Interviewer: The target is PRTRC system protein E from a Candidatus Competibacteraceae bacterium: MSLLRDLAACLGVGERLRLELHVEDEDAGVLTLLAQPLLPAAPAGQDADAQRLRAALAHPVCLRGTPEQLDAEGSATLQRYAEQRRALHTAATELAALDTAIQQAQQTVREKRQKATAAPPKPATDPPAPTPAPTDNPDSLF

The starting nanobody, numbered sequentially, is: EVQLVESGGGLVQAGGSLRLSCVASGITIKKYMTAWYRQPPGNERDWVATIEGDIIMYADSVKGRFTVSRDNAKNTLYLQMNSLEPEDTATYYCWDSHKFIWGQGTLVTVSS

Every structure and binding effect here is predicted, not measured.

What happens in the first trial, with binder mutations I55F in CDR2 and W95F in CDR3?

Designer: The starting design, our reference, has no reliable placement, so neither old residue has assignable contacts. The modelled interaction gets weaker. The variant's placement is also uncertain, leaving the decline unexplained.

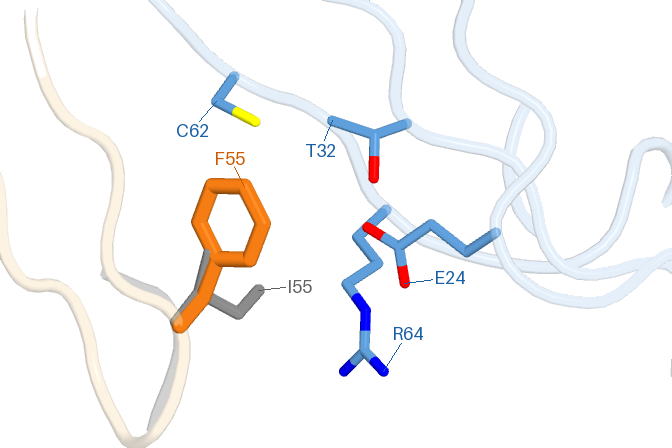
I55F overlaid near target T32, C62 and R64, with the old side chain gray, the new orange and target residues blue. Throughout, dashed lines are the polar contacts of just the one model drawn; only those that persist from model to model count as bonds in the text.

Interviewer: What about I55Q and M57F in CDR2, with S97N in CDR3?

Designer: From that same unplaced start, the modelled interaction gets much stronger, making this the reference. F57 lies against target strand residues T32, C62, L63 and R64, while Q55 grazes target R64 and N97 target Q84. A broad ring plausibly suits that strand surface, though no mutation is isolated.

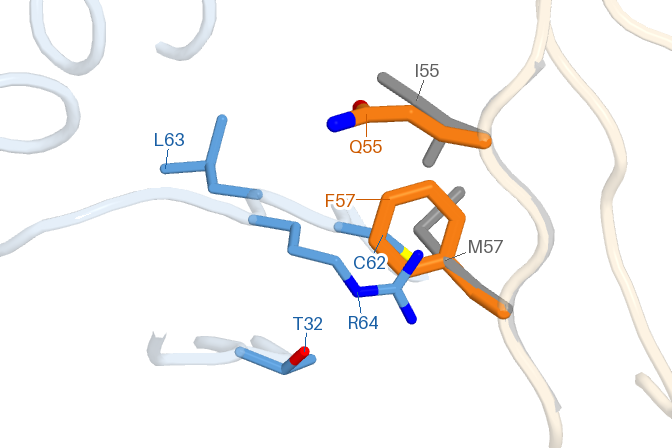
M57F and I55Q overlaid beside target T32, C62, L63 and R64.

Interviewer: And I56E with F57M?

Designer: I56 makes a backbone hydrogen bond to target R64, beside F57's patch. The modelled interaction weakens, so the reference stays. E56 has no lasting contact, M57 reaches only target C62, and binder W47 loses target L34 and C62. Flexible methionine may cover the patch less well.

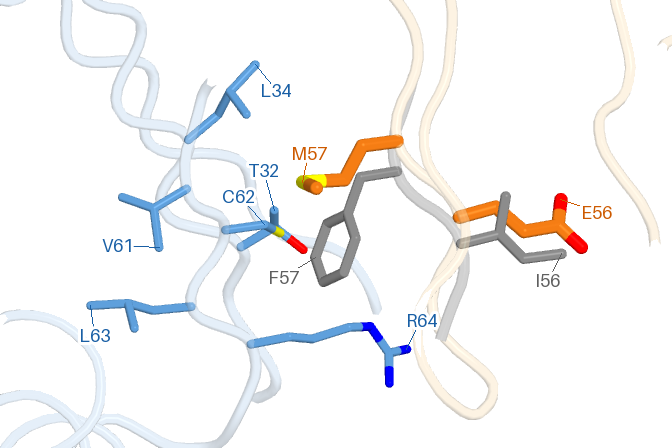
F57M and I56E near target T32, L34, C62 and R64.

Interviewer: How do M33N in CDR1, I56W and W95H fare?

Designer: M33 touches target H59, I56 bonds to target R64, and W95 rests on target A56 and H59. The modelled interaction becomes much weaker, and nothing is kept. The binder cannot be placed reliably, perhaps because smaller polar residues remove packing around H59.

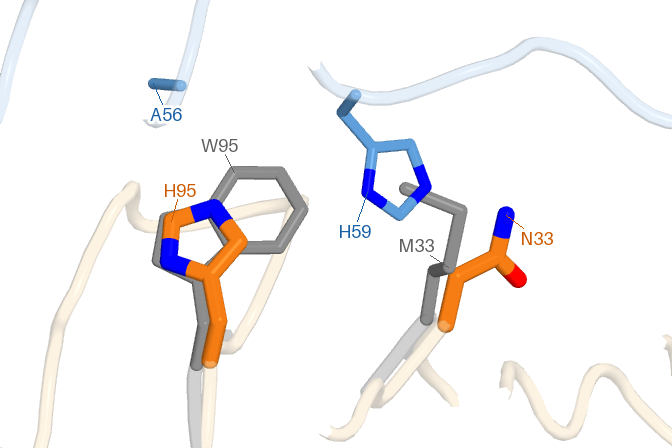
W95H and M33N beside target A56 and H59.

Interviewer: What comes of A35D, Y58W and W95Y?

Designer: A35 brushes target H59, Y58 has no regular partner, and W95 meets target A56 and H59. The modelled interaction weakens sharply, leaving the reference in place. No dependable arrangement emerges. Burying a charge at binder position 35 could be costly, as could shrinking the tryptophan.

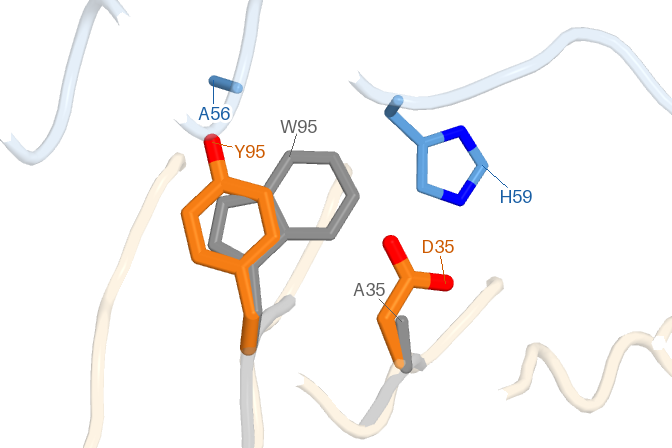
W95Y and A35D overlaid on the earlier pose, near target A56 and H59.

Interviewer: And Q55L, F57L and, in CDR3, F100L?

Designer: Q55 grazes target R64, F57 covers the strand patch, and F100 touches target helix residue L88. This gives a much weaker modelled interaction and is dropped. Without a credible placement, lost aromatic packing is only a possible cause.

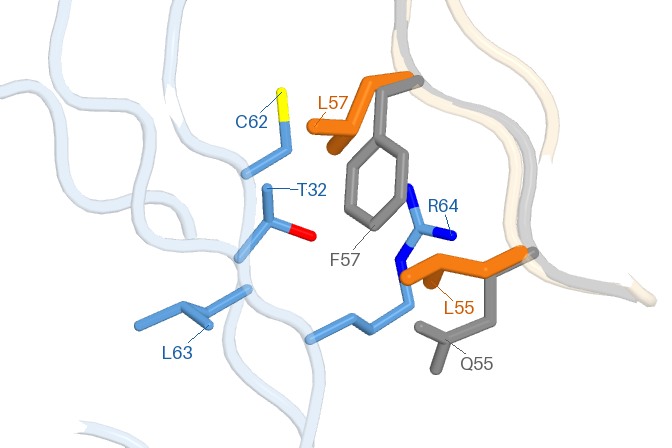
F57L and Q55L overlaid near target T32, C62, L63 and R64.

Interviewer: Suppose Q55A accompanies F57L and F100L instead?

Designer: The same contacts are at stake. Again the modelled interaction is much weaker than the reference, which stays. Placement is uncertain with either leucine or alanine at 55, suggesting that the shared mutations, or losing glutamine itself, matter.

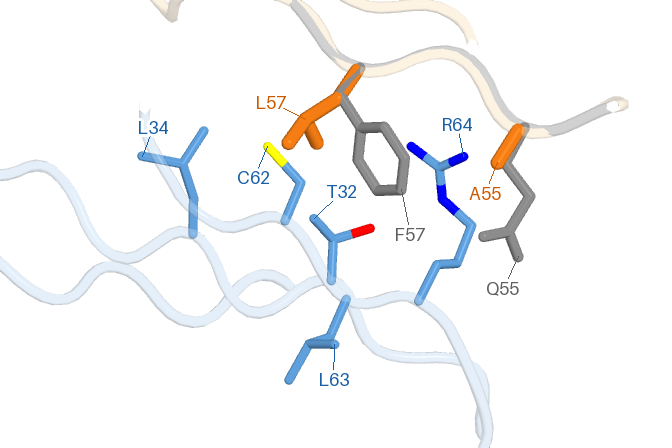
F57L and Q55A overlaid near target T32, L34, C62 and R64.

Interviewer: What do A35L, Q55W and I56E do?

Designer: A35 lightly touches target H59, while Q55 and I56 meet target R64. The modelled interaction gets far weaker, so none is retained. There are no trustworthy new contacts, but the larger side chains may crowd the interface.

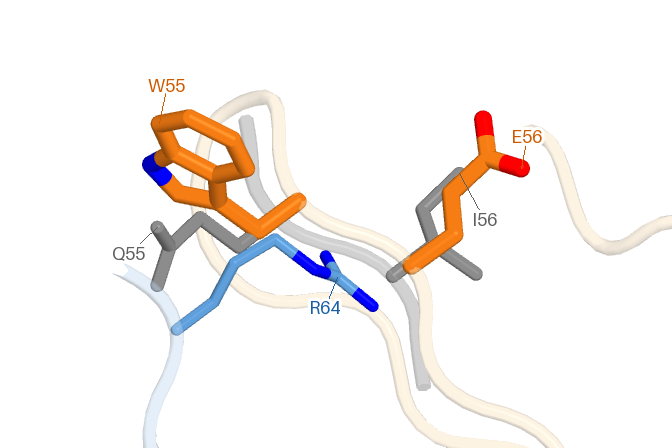
Q55W and I56E overlaid beside target R64.

Interviewer: How about M33F with F57Y?

Designer: M33 lies against target H59, and F57 against the strands around target C62. The modelled interaction is greatly weakened, and the reference holds. The binder has no clear position. Tyrosine's hydroxyl might fit the patch poorly, or F33 might crowd H59.

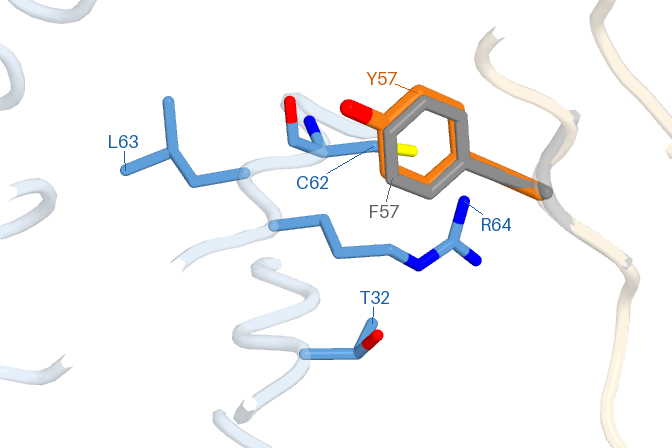
F57Y overlaid near target T32, C62, L63 and R64.

Interviewer: And M33Q with T50I in CDR2?

Designer: Both old residues touch target H59, and T50 also hydrogen-bonds to it. The modelled interaction gets stronger, giving a new reference. I50 packs against target H59 and P60, while Q33 only brushes H59. Binder Y37 trades its contacts with target A55 for a hydrogen bond to H59, and binder W47 leaves target C62 and bonds to target Q36. Isoleucine may suit the nonpolar proline while Y37 takes over the polar role.

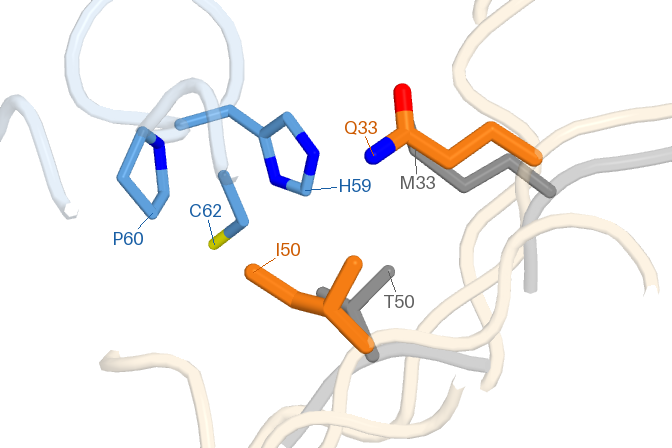
T50I and M33Q near target H59, P60 and C62.

Interviewer: What follows from G53K in CDR2 and K99N in CDR3?

Designer: Neither old residue consistently touches the target. The modelled interaction is essentially unchanged, so the reference stays. Binder W95 loses target H59, but neither new residue engages the target, which probably explains the tolerance.

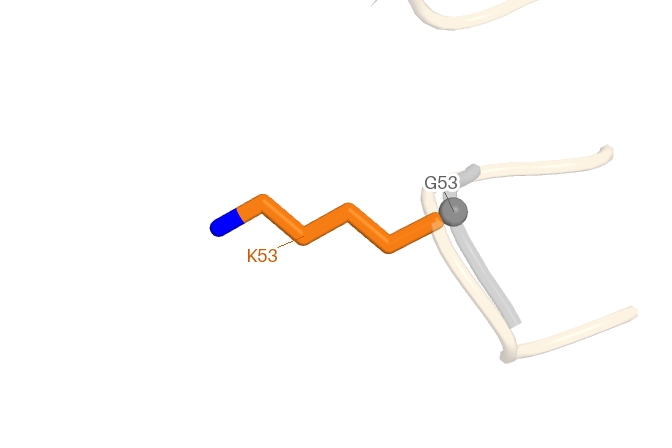
G53K, with no target residue near enough to draw.

Interviewer: And Q55H with F100M?

Designer: Q55 skims target R64, and F100 rests on target Q84 and L88. The modelled interaction stays about level, and neither is adopted. M100 keeps both helix contacts, suggesting a ring is unnecessary there. H55 packs against R64 and binder I50 gains target C62, perhaps offsetting losses: binder I56 gives up its backbone bond, and F57 loses target L63 and R64.

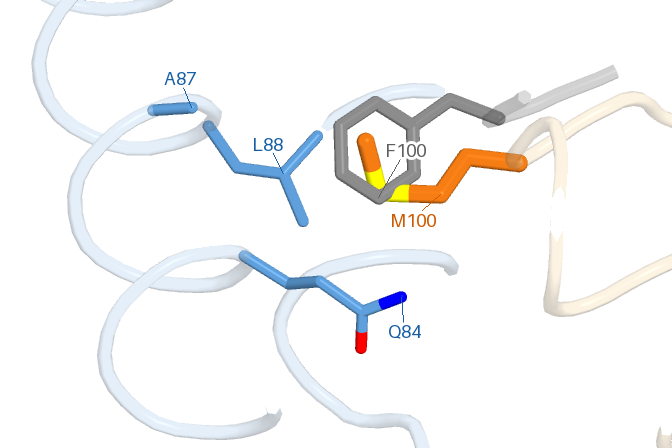
F100M beside target Q84, A87 and L88.

Interviewer: What happens with F57M and N97Q?

Designer: F57 spans the strand patch, and N97 just reaches target Q84. The modelled interaction gets much weaker, so both are discarded. Q97 hydrogen-bonds to Q84, but M57 touches only target L34 and C62, binder W47 loses L34, and the backbone bond to target R64 disappears. The new bond apparently cannot compensate.

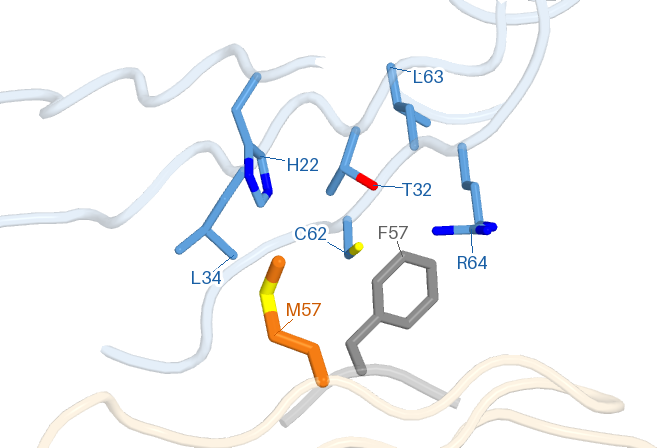
F57M near target T32, L34, C62 and R64.

Interviewer: How does the trial of I56T, F57L and K99N go?

Designer: I56 bonds to target R64, F57 covers the strands, and K99 has no steady partner. The modelled interaction weakens, and the reference stands. The binder shifts, its Y37 gaining target A55 and its W47 losing target L34. T56 merely grazes R64, and L57 touches only target C62. Leucine may be too small to replace the ring.

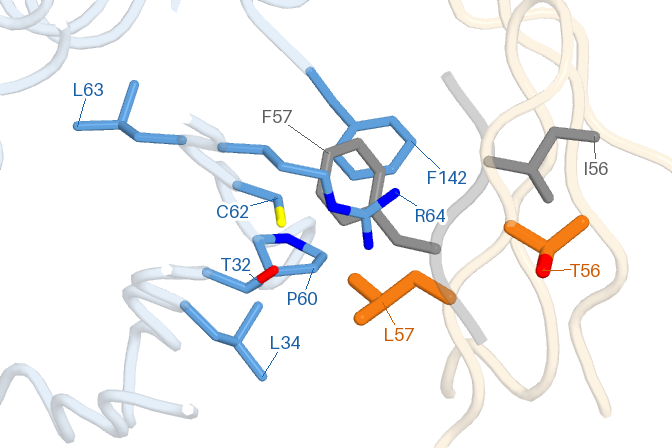
F57L and I56T near target T32, L34, C62 and R64.

Interviewer: And F57I with N97Y?

Designer: F57 sits on its patch, with N97 brushing target Q84. A much weaker modelled interaction results, and neither is kept. Y97 packs against target H59 and Q84 and hydrogen-bonds to Q84, yet I57 retains only target C62 and the backbone bond to target R64 is lost. Strand contacts again seem to outweigh helix gains.

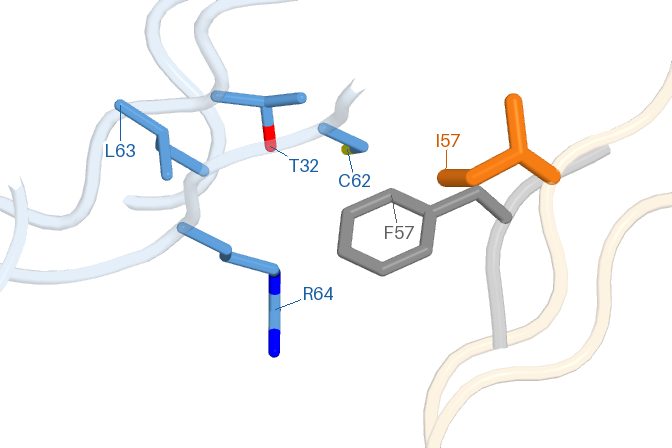
F57I beside target T32, C62, L63 and R64.

Interviewer: What about K30S in CDR1, I56T and F100L?

Designer: K30 has no stable contact, I56 bonds to target R64, and F100 meets target Q84 and L88. The modelled interaction strengthens, and this becomes the reference. S30 remains free, T56 and L100 preserve their predecessors' contacts, and binder W95 loses target H59. These contacts do not explain the gain.

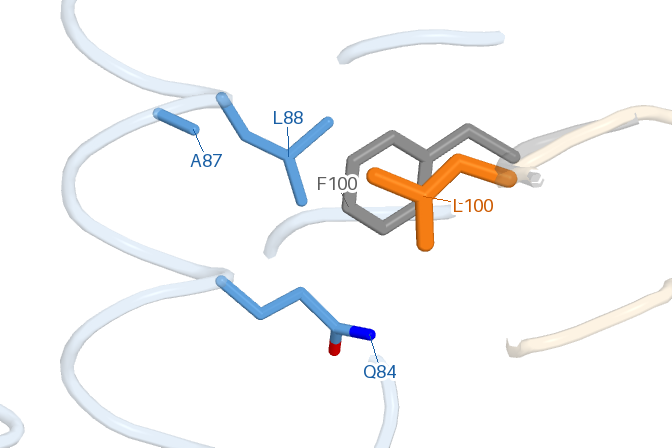
F100L beside target Q84, A87 and L88.

Interviewer: And Q33F, F57L and W95H?

Designer: Q33 now hydrogen-bonds to target H59, F57 covers target T32, C62 and R64, and W95 touches target A56. The modelled interaction gets much weaker, so the reference remains. In a shifted pose, F33 meets target H59 and Y81, L57 meets target L34, P60 and C62, and H95 keeps A56. Binder Y37 swaps packing on H59 for contacts with target A55, binder W47 loses L34, and the backbone bond to R64 breaks. Binder R45 also approaches target R52, possibly adding repulsion.

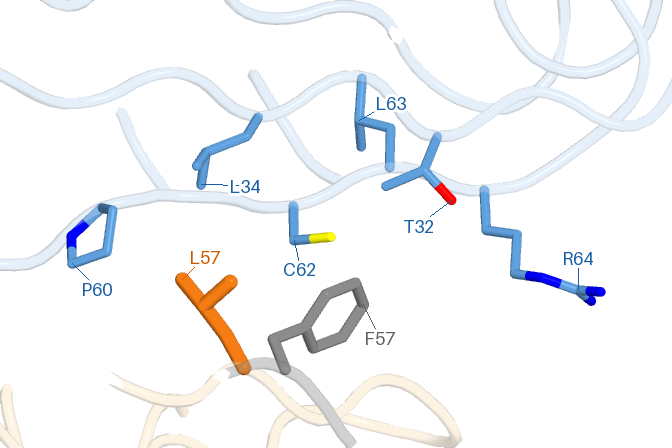
F57L near target L34, P60, C62 and R64.

Interviewer: Which design comes out best overall?

Designer: The one carrying K30S, M33Q, T50I, I55Q, I56T, M57F, S97N and F100L, with a confidently predicted interface and a much stronger modelled interaction than the start: EVQLVESGGGLVQAGGSLRLSCVASGITISKYQTAWYRQPPGNERDWVAIIEGDQTFYADSVKGRFTVSRDNAKNTLYLQMNSLEPEDTATYYCWDNHKLIWGQGTLVTVSS

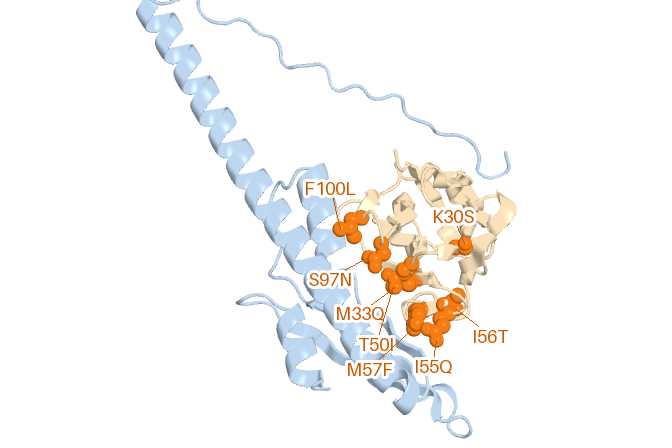
The final complex, with the target pale blue, the binder pale orange and mutated side chains as orange spheres.

Interviewer: What does this target want from a binder?

Designer: The predictions favor phenylalanine at binder position 57, over target T32, C62 and R64, beside a backbone bond from isoleucine or threonine at 56. They favor hydrophobic I50 against target H59 and P60, and a nonpolar residue at 100 against target Q84 and L88. Neutral polar Q33, Q55 and N97 hydrogen-bond to target H59, R64 and Q84 respectively, while W95 covers target A56.

The binder's framework contributes too: Y37 bonds to target H59, Q39 to target Q51 and W47 to target Q36, E44 forms a salt bridge with target R54, and W102 packs against target R52 and A55.

The predictions disfavor replacing F57 or W95, putting phenylalanine at 33 or glutamate at 56, and enlarging A35, although each of those mutations comes with others. Above all, they disfavor trading the strand contacts for new ones on the helix.